# Substitutions in a two-helix minibinder against a Trichoplax ADF-H domain

## The target surface and the starting design

The target was an ADF-H domain-containing protein from Trichoplax. The surface covered by the binder centered on a target helix running from Ile93 to Lys107. Ile93, Met97, Val98 and Ala100 offered greasy contacts there, while Lys94, Lys96, Lys103 and Lys107 made much of the surroundings positively charged. Beside this helix lay a strand with Leu115, His116 and Gln118, the loop residue Thr120, and the acidic Glu124. The N-terminal loop around Ser3 bordered another edge.

Target sequence: MTSGVTLGENVLSTYDDCQLRHKYKFILFKLNDNKTQIVVEDAVTEGSYEDLLARLPEDDGRFAVYDFQYFTADGGERNKLVLIAWVPDTAKIKVKMVYASSKENLKKELNGIHLHVQATDKDELDKDDILSKLSAGGSK

The binder was a 68-residue minibinder that met this surface with two helices joined by a loop.

Starting binder sequence: MTEREYERRLYRLEERAYRVEQYIRRLYEEYPDDDDYDPEFIAASRRAFRRLLRLQDAIDDLEFEFEQ

In the starting model, the binder's Ile24 and Tyr28 on helix 1 and Phe49 and Leu52 on helix 2 all contacted the target's Met97. Further along helix 2, Asp60 and Glu63 formed salt bridges with target lysines. Each variant was compared with the parent, meaning the best design so far, and replaced it only if predicted to be better. All structures were modelled, and the direction of each binding change was likewise a computed prediction that no measurement has confirmed.

## Lysine for Arg25 and asparagine for Leu53

The first variant carried lysine in place of Arg25 on helix 1 and asparagine in place of Leu53 on helix 2. In the parent, Arg25 made only slight contact with the target's Ser3, whereas Leu53 packed against Gln118.

These substitutions within the binding region of the binder were predicted to disfavor binding to the target strongly, and the parent was kept. The model gave no pose reliable enough to show new contacts. Asparagine is more polar than leucine and may have been a poorer packing partner, but the two effects were not separated.

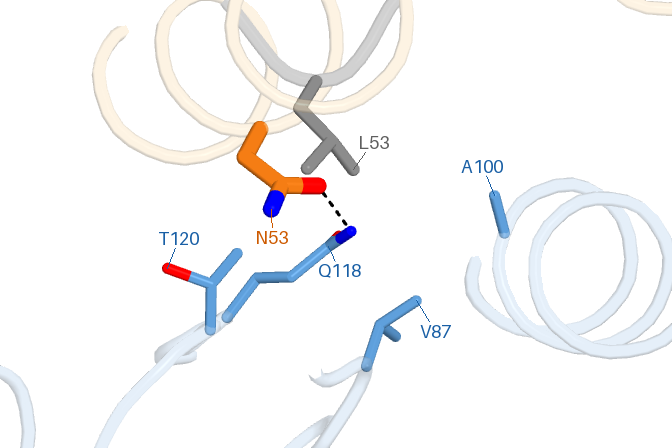
Close-up of asparagine (orange) in place of the binder's Leu53 (gray), with the target's Val87, Ala100, Gln118 and Thr120 in blue. In every panel, a dashed line is a polar contact in that particular model; only those that persist from model to model count as bonds in the text.

## Aspartate for Gln56 and histidine for Gln68

Here aspartate stood in place of Gln56 on helix 2, and histidine in place of Gln68 in the C-terminal loop. The side chain of Gln56 had hydrogen-bonded to the target's Ala100 backbone and to Gln118. Gln68 had packed against Gly137.

It was through this pair of substitutions that the binder was modified, and its predicted affinity for the target fell. The parent stayed in place. No dependable pose was available, so the loss could not be traced to particular contacts. Aspartate is shorter than glutamine and charged, which may have cost the hydrogen bonds.

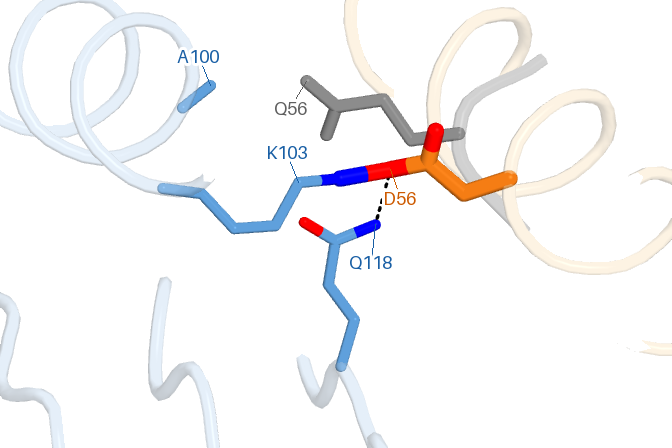
Close-up of aspartate in place of the binder's Gln56, with the target's Ala100, Lys103 and Gln118.

## Methionine for Arg25 and alanine for Asp60

This variant placed methionine at Arg25 and alanine at Asp60. Arg25 still only grazed Ser3 in the parent, but Asp60, on helix 2, formed salt bridges with the target's Lys103 and Lys107.

Swapped into the parent, the two changes were predicted to impair binding to the target, and they were not carried forward. Met25 had no lasting contact, and Ala60 only skimmed His116. The binder's Asp33 gained packing on Lys94, while Leu52 lost Met97 and Phe64 lost Leu115. A likely contributor was the missing negative charge at position 60, since alanine cannot pair with lysines.

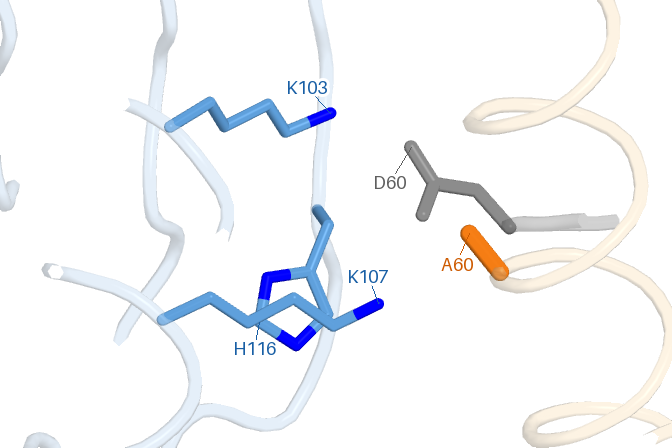
Close-up of alanine in place of the binder's Asp60, with the target's Lys103, Lys107 and His116.

## Tyrosine for Gln56 and glutamate for Phe64

Two helix 2 residues changed together: tyrosine in place of Gln56 and glutamate in place of Phe64. Gln56 held its hydrogen bonds to the Ala100 backbone and Gln118, and Phe64 packed on the target's Leu115.

In this variant, recognition of the target was predicted to be poorer, so the parent remained. The new side chains could not be placed with confidence. Glutamate would be expected to pack less well than phenylalanine against a leucine, though the tyrosine may have contributed equally.

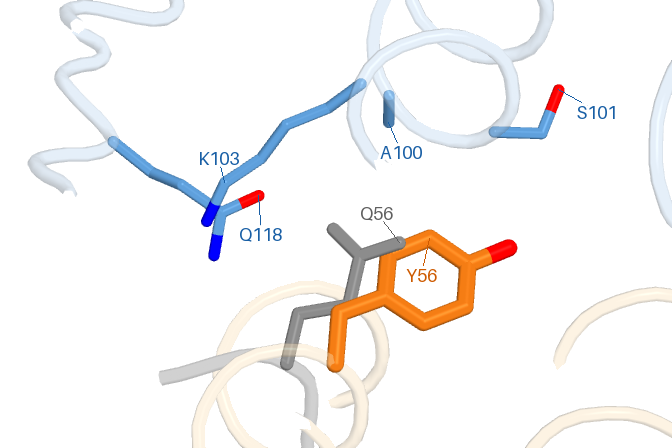
Close-up of tyrosine in place of the binder's Gln56, with the target's Ala100, Ser101, Lys103 and Gln118.

## Alanine for Ser45 and arginine for Asp57

The next variant had alanine in place of Ser45 and arginine in place of Asp57, both on helix 2. Ser45 had packed on the target's Ile93. Asp57 had come only marginally near Gln118.

Within the binding region of the binder, this pair was predicted to favor binding to the target by a large margin, and the variant became the new parent. Ala45 kept Ile93 and added Met97. Arg57 hydrogen-bonded to the backbone of Gln118 and formed a salt bridge with Glu124. The reversal of charge opposite that glutamate probably helped, although the share owed to Ala45 is unknown. Elsewhere, Tyr28 gained a backbone hydrogen bond to Lys94, while Phe49 and Leu52 lost Met97.

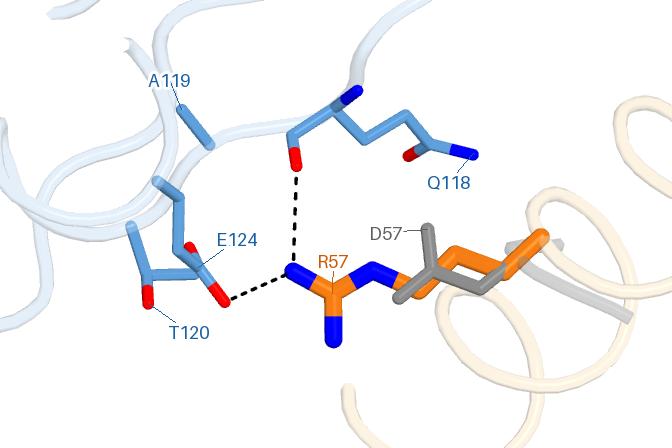
Close-up of arginine in place of the binder's Asp57, with the target's Gln118, Ala119, Thr120 and Glu124.

## Isoleucine for Phe41 and lysine for Leu53

Isoleucine replaced Phe41, near the start of helix 2, and lysine replaced Leu53. In the new parent, Phe41 packed on the target's Lys94 and Leu53 on Gln118.

Through these substitutions the binder was modified, and its predicted affinity for the target fell steeply; the parent was retained. Ile41 held no stable contact. Lys53, by contrast, gained a hydrogen bond to Thr120 and a salt bridge with Glu124. Those gains did not rescue the variant. Tyr28 lost its backbone hydrogen bond to Lys94, and Ala45 lost Met97, but the contacts do not fully explain so large a drop.

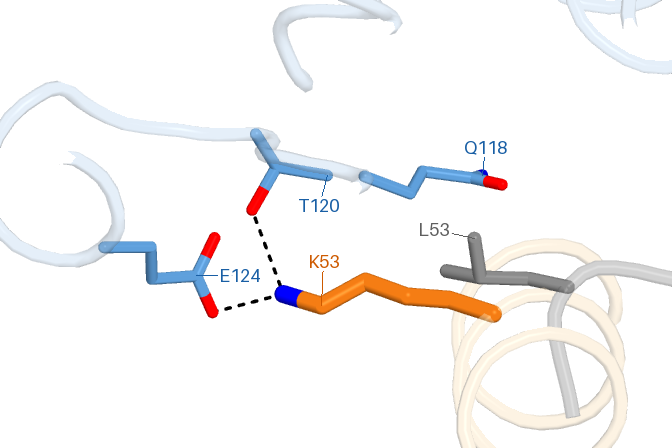
Close-up of lysine in place of the binder's Leu53, with the target's Gln118, Thr120 and Glu124.

## Serine for Leu27 and arginine for Tyr31

Serine took the place of Leu27 on helix 1, and arginine that of Tyr31 in the loop between the helices. Leu27 had packed on the target's Met97, and the backbone of Tyr31 had hydrogen-bonded to Lys94.

Swapped into the parent, this pair was predicted to impair binding to the target badly, and the parent stood. Neither new residue kept a steady contact. Tyr28 also lost its backbone hydrogen bond to Lys94, and Ala45 its contact with Met97. Serine, small and polar, probably offered little to Met97, but the contribution of Arg31 was not isolated.

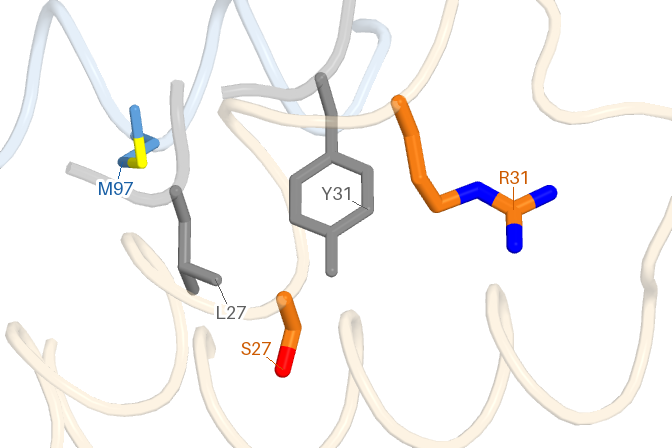
Close-up of serine in place of the binder's Leu27 and arginine in place of Tyr31, with the target's Met97.

## Leucine for Phe41 and leucine for Ala45

Leucine was introduced at both Phe41 and Ala45. Phe41 had packed on the target's Lys94, and Ala45 on Ile93 and Met97.

In this variant, recognition of the target was predicted to be much poorer, and the parent was unchanged. Leu41 lacked a steady contact, while Leu45 kept Ile93 but lost Met97. The backbone hydrogen bonds from Tyr28 and Tyr31 to Lys94 also disappeared. Leucine is bulkier than alanine and may have fitted less well at position 45, with the change at 41 a second possible cause.

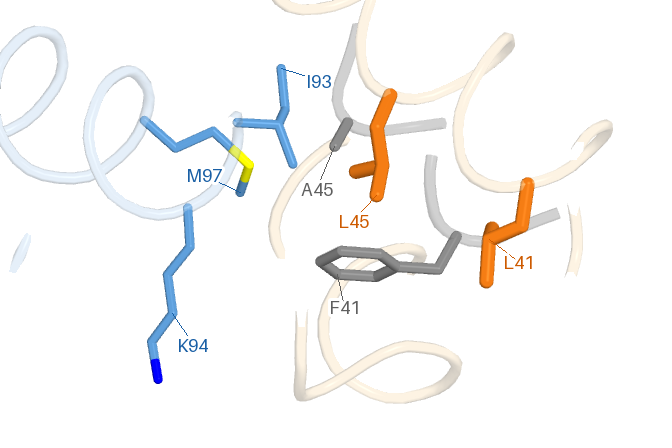
Close-up of leucine in place of the binder's Phe41 and Ala45, with the target's Ile93, Lys94 and Met97.

## Phenylalanine for Tyr18 and glutamate for Tyr28

On helix 1, phenylalanine replaced Tyr18 and glutamate replaced Tyr28. Tyr18 had no steady target contact. Tyr28 packed on the target's Lys35, Lys94 and Val98, and its backbone hydrogen-bonded to Lys94.

Within the binding region of the binder, the pair was predicted to have a neutral influence on binding to the target. With no improvement, the parent was kept. Phe18 packed on the target's Met1, and Glu28 on Met97. Asp33 gained a backbone hydrogen bond to Lys94, and Phe49 reached Ile93. These new contacts may have offset those lost with Tyr28.

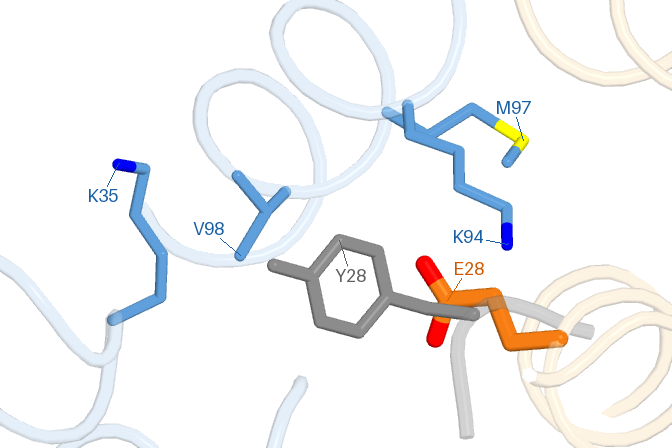
Close-up of glutamate in place of the binder's Tyr28, with the target's Lys35, Lys94, Met97 and Val98.

## Aspartate for Phe41 and glutamate for Gln56

Aspartate replaced Phe41 and glutamate replaced Gln56. Phe41 had packed on the target's Lys94. Gln56 had hydrogen-bonded to the Ala100 backbone and to Gln118, and had also packed on Lys103.

The binder was modified through these two acidic substitutions, and its predicted affinity for the target fell sharply, leaving the parent in place. Asp41 made no steady contact. Glu56 kept Gln118 but lost the Ala100 backbone. Because glutamate is close to glutamine in size, its charge may have mattered more than its bulk, though Asp41 clouds that reading.

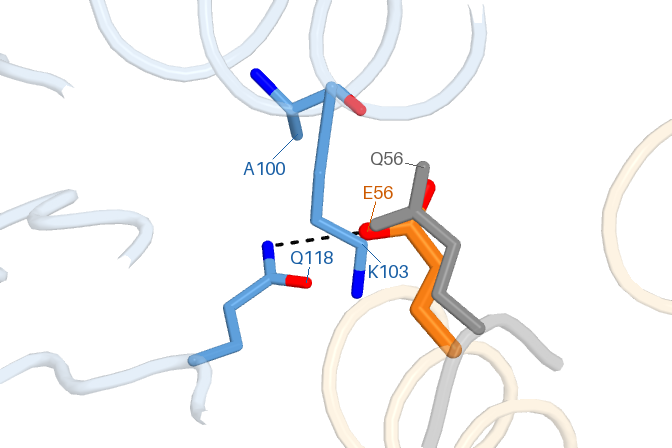
Close-up of glutamate in place of the binder's Gln56, with the target's Ala100, Lys103 and Gln118.

## Glutamate for Pro32 and serine for Ile42

Glutamate replaced Pro32 in the loop, and serine replaced Ile42 early in helix 2. Both original residues lay at the margin of the interface, Pro32 just reaching the target's Lys94 and Ile42 just reaching Ile93.

Swapped into the parent, the two changes were predicted not to alter binding to the target, and the parent was retained. Glu32 remained only marginally in contact with Lys94, and Ser42 had no steady contact. Little contact was at stake at either position, which probably explains the small effect.

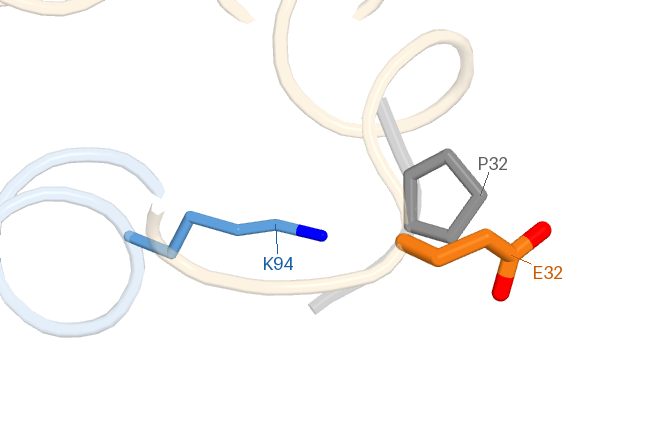
Close-up of glutamate in place of the binder's Pro32, with the target's Lys94.

## Lysine for Arg25 and glycine for Pro32

Lysine returned at Arg25, this time with glycine in place of Pro32. Arg25 now packed on the target's Ser101, and Pro32 still lay at the edge of Lys94.

In this variant, recognition of the target was predicted to be poorer, and the parent was kept. Lys25 packed on Ser3 instead of Ser101. The backbone of Gly32 gained a hydrogen bond to Lys94, while that of Tyr28 lost one. Contacts were mostly exchanged rather than removed, so they do not clearly account for the decline.

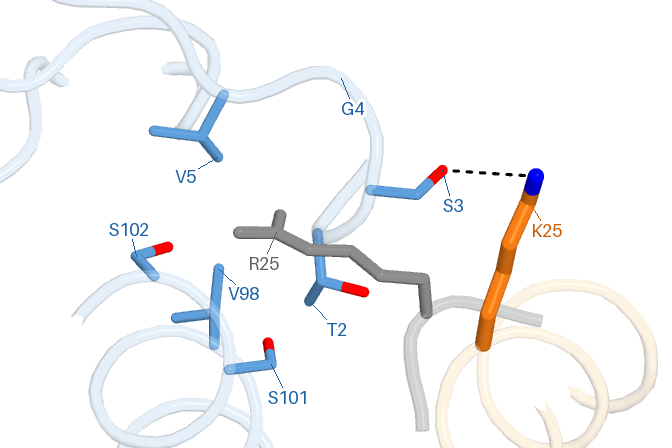
Close-up of lysine in place of the binder's Arg25, with the target's Thr2, Ser3, Gly4, Val5, Val98, Ser101 and Ser102.

## Glutamine for Arg25 and isoleucine for Leu27

Glutamine replaced Arg25 and isoleucine replaced Leu27, both on helix 1. Arg25 packed on the target's Ser101 and Leu27 on Met97.

These substitutions within the binding region of the binder were predicted to disfavor binding to the target, and the parent stayed. Ile27 preserved the contact with Met97, as might be expected of another greasy side chain, but Gln25 had no steady partner. Tyr28 lost its backbone hydrogen bond to Lys94, and Ala45 lost Met97. The loss at position 25 may have contributed, without being proven the cause.

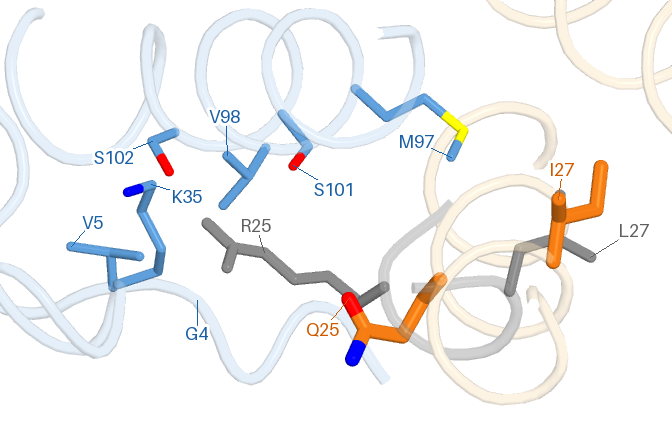
Close-up of glutamine in place of the binder's Arg25 and isoleucine in place of Leu27, with the target's Gly4, Val5, Lys35, Met97, Val98, Ser101 and Ser102.

## Tyrosine for Ala45 and alanine for Arg46

Neighboring residues on helix 2 were replaced: tyrosine for Ala45 and alanine for Arg46. Ala45 had packed on the target's Ile93 and Met97, and Arg46 on Ile93.

It was through this double substitution that the binder was modified, and its predicted affinity for the target fell steeply. The parent remained. Tyr45 kept Ile93 but not Met97, and Ala46 made no steady contact. Backbone hydrogen bonds from Tyr28 and Tyr31 to Lys94 were lost. The greater bulk of tyrosine may have disturbed the packing, but the effect of Ala46 was not separated.

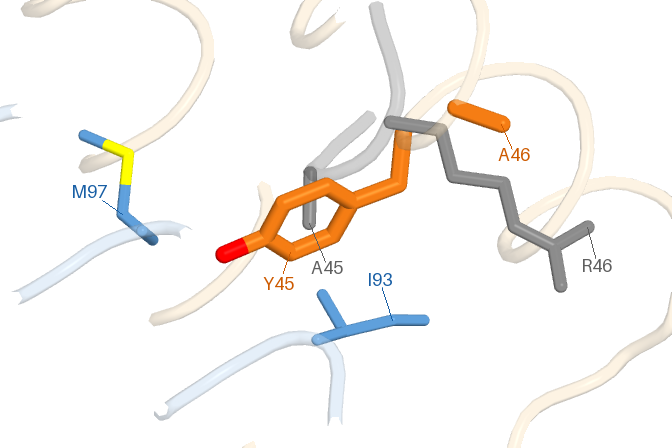
Close-up of tyrosine in place of the binder's Ala45 and alanine in place of Arg46, with the target's Ile93 and Met97.

## Serine for Leu53 and tyrosine for Asp60

Serine replaced Leu53 and tyrosine replaced Asp60. Leu53 had packed on the target's Gln118. Asp60 had packed on His116 and formed salt bridges with Lys103 and Lys107.

Swapped into the parent, the pair was predicted to impair binding to the target severely, and the parent was kept. Ser53 had no steady contact, while Tyr60 packed on Leu115 and Lys133. Phe49 gained Ile93 and Met97 but lost Val87. Tyrosine could not replace the negative charge of Asp60, a plausible part of the loss.

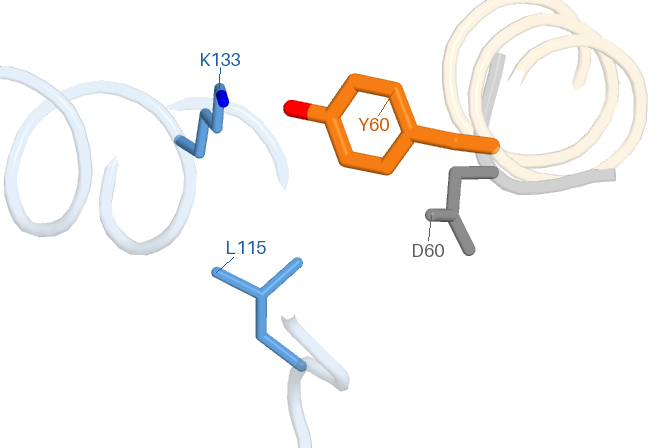
Close-up of tyrosine in place of the binder's Asp60, with the old binder laid onto the new pose and the target's Leu115 and Lys133 shown.

## Tyrosine for Phe41 and leucine for Phe49

Two phenylalanines on helix 2 were replaced, Phe41 by tyrosine and Phe49 by leucine. Phe41 had packed on the target's Lys94, and Phe49 on Val87, Lys96 and Ala100.

In this variant, recognition of the target was predicted to be better, and it became the new parent. Tyr41 came only marginally near Lys94 and Met97, and Leu49 kept only Lys96. The backbone of Leu53 gained a hydrogen bond to Gln118, but Gln56 lost its own bond to that residue and Arg46 lost Ile93. The contacts do not readily explain the gain, nor show which substitution was responsible.

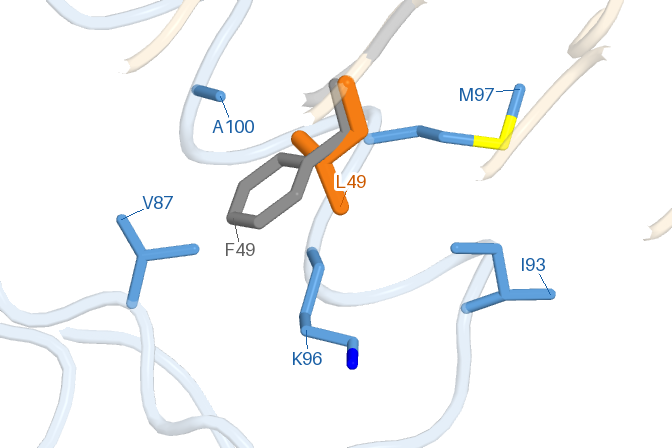
Close-up of leucine in place of the binder's Phe49, with the target's Val87, Ile93, Lys96, Met97 and Ala100.

## Asparagine for Leu53 and phenylalanine for Gln56

Asparagine was placed at Leu53 and phenylalanine at Gln56. Leu53 packed on the target's Gln118 and hydrogen-bonded to it through its backbone. The side chain of Gln56 hydrogen-bonded to the Ala100 backbone.

This pair, within the binding region of the binder, was predicted to disfavor binding to the target, and the parent was retained. Asn53 kept the backbone hydrogen bond but lost the packing. Phe56 packed on Lys103 and Glu104. Phenylalanine has no polar side-chain group with which to replace the Ala100 hydrogen bond, which may have contributed.

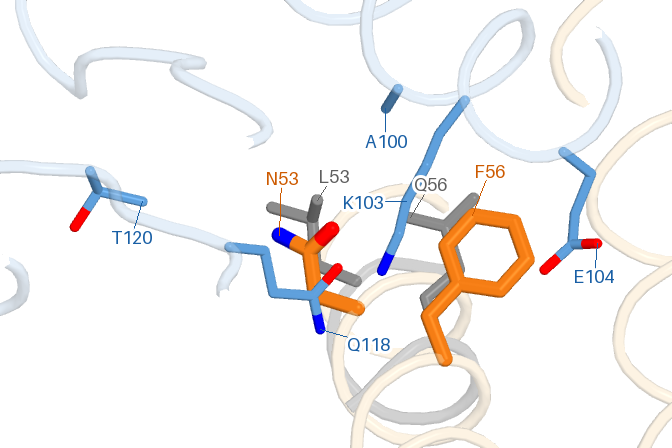
Close-up of asparagine in place of the binder's Leu53 and phenylalanine in place of Gln56, with the target's Ala100, Lys103, Glu104, Gln118 and Thr120.

## The final design

The best design overall was the variant with Tyr41 and Leu49, which also carried Ala45 and Arg57. It was predicted to bind far better than the starting design, and its modelled interface was confident.

Final binder sequence: MTEREYERRLYRLEERAYRVEQYIRRLYEEYPDDDDYDPEYIAAARRALRRLLRLQRAIDDLEFEFEQ

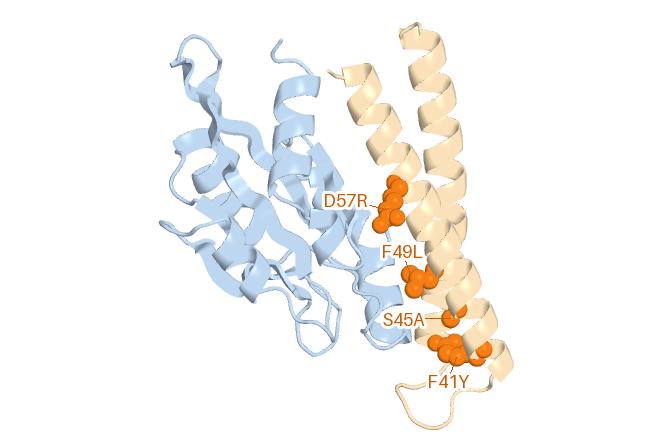
The whole final complex, with the target in pale blue, the binder in pale orange and the side chains that differ from the start as orange spheres.

## What this target wants from a binder

The predictions favored a greasy core over the target's Ile93 and Met97, framed by charges matched to its rim. Ile24 and Leu27 on helix 1 served that core. Isoleucine preserved the Leu27 contact and serine did not, though both came in weaker pairs. At position 45, small alanine was in the favored design, whereas leucine and tyrosine appeared only in much weaker variants.

Beside the core, Leu53 was best left greasy: asparagine, lysine and serine all came in losing pairs, even when lysine found new polar partners. Gln56 suited the Ala100 backbone, and aspartate, glutamate, tyrosine and phenylalanine each accompanied a loss. At the charged rim, the predictions favored an acid at position 60, facing Lys103 and Lys107, and arginine at position 57, facing Glu124. Glu63 also paired with Lys107 in the final model, but was never varied.

Other positions call for more caution. Arg25 was best kept, since lysine, methionine and glutamine all appeared in weaker variants. At position 41, tyrosine was accepted while isoleucine, leucine and aspartate accompanied large losses, which hints at a preference for an aromatic ring. Leucine at position 49 was compatible with improvement. Tyr28 tolerated glutamate when Tyr18 changed too, and the pairing of glutamate at Pro32 with serine at Ile42 was neutral, so these places seem more forgiving.

The main things to avoid, on these predictions, are bulk at position 45, polar replacements at Leu53, and loss of the acid at position 60. Because every variant changed two residues at once, these remain leanings rather than rules for single substitutions.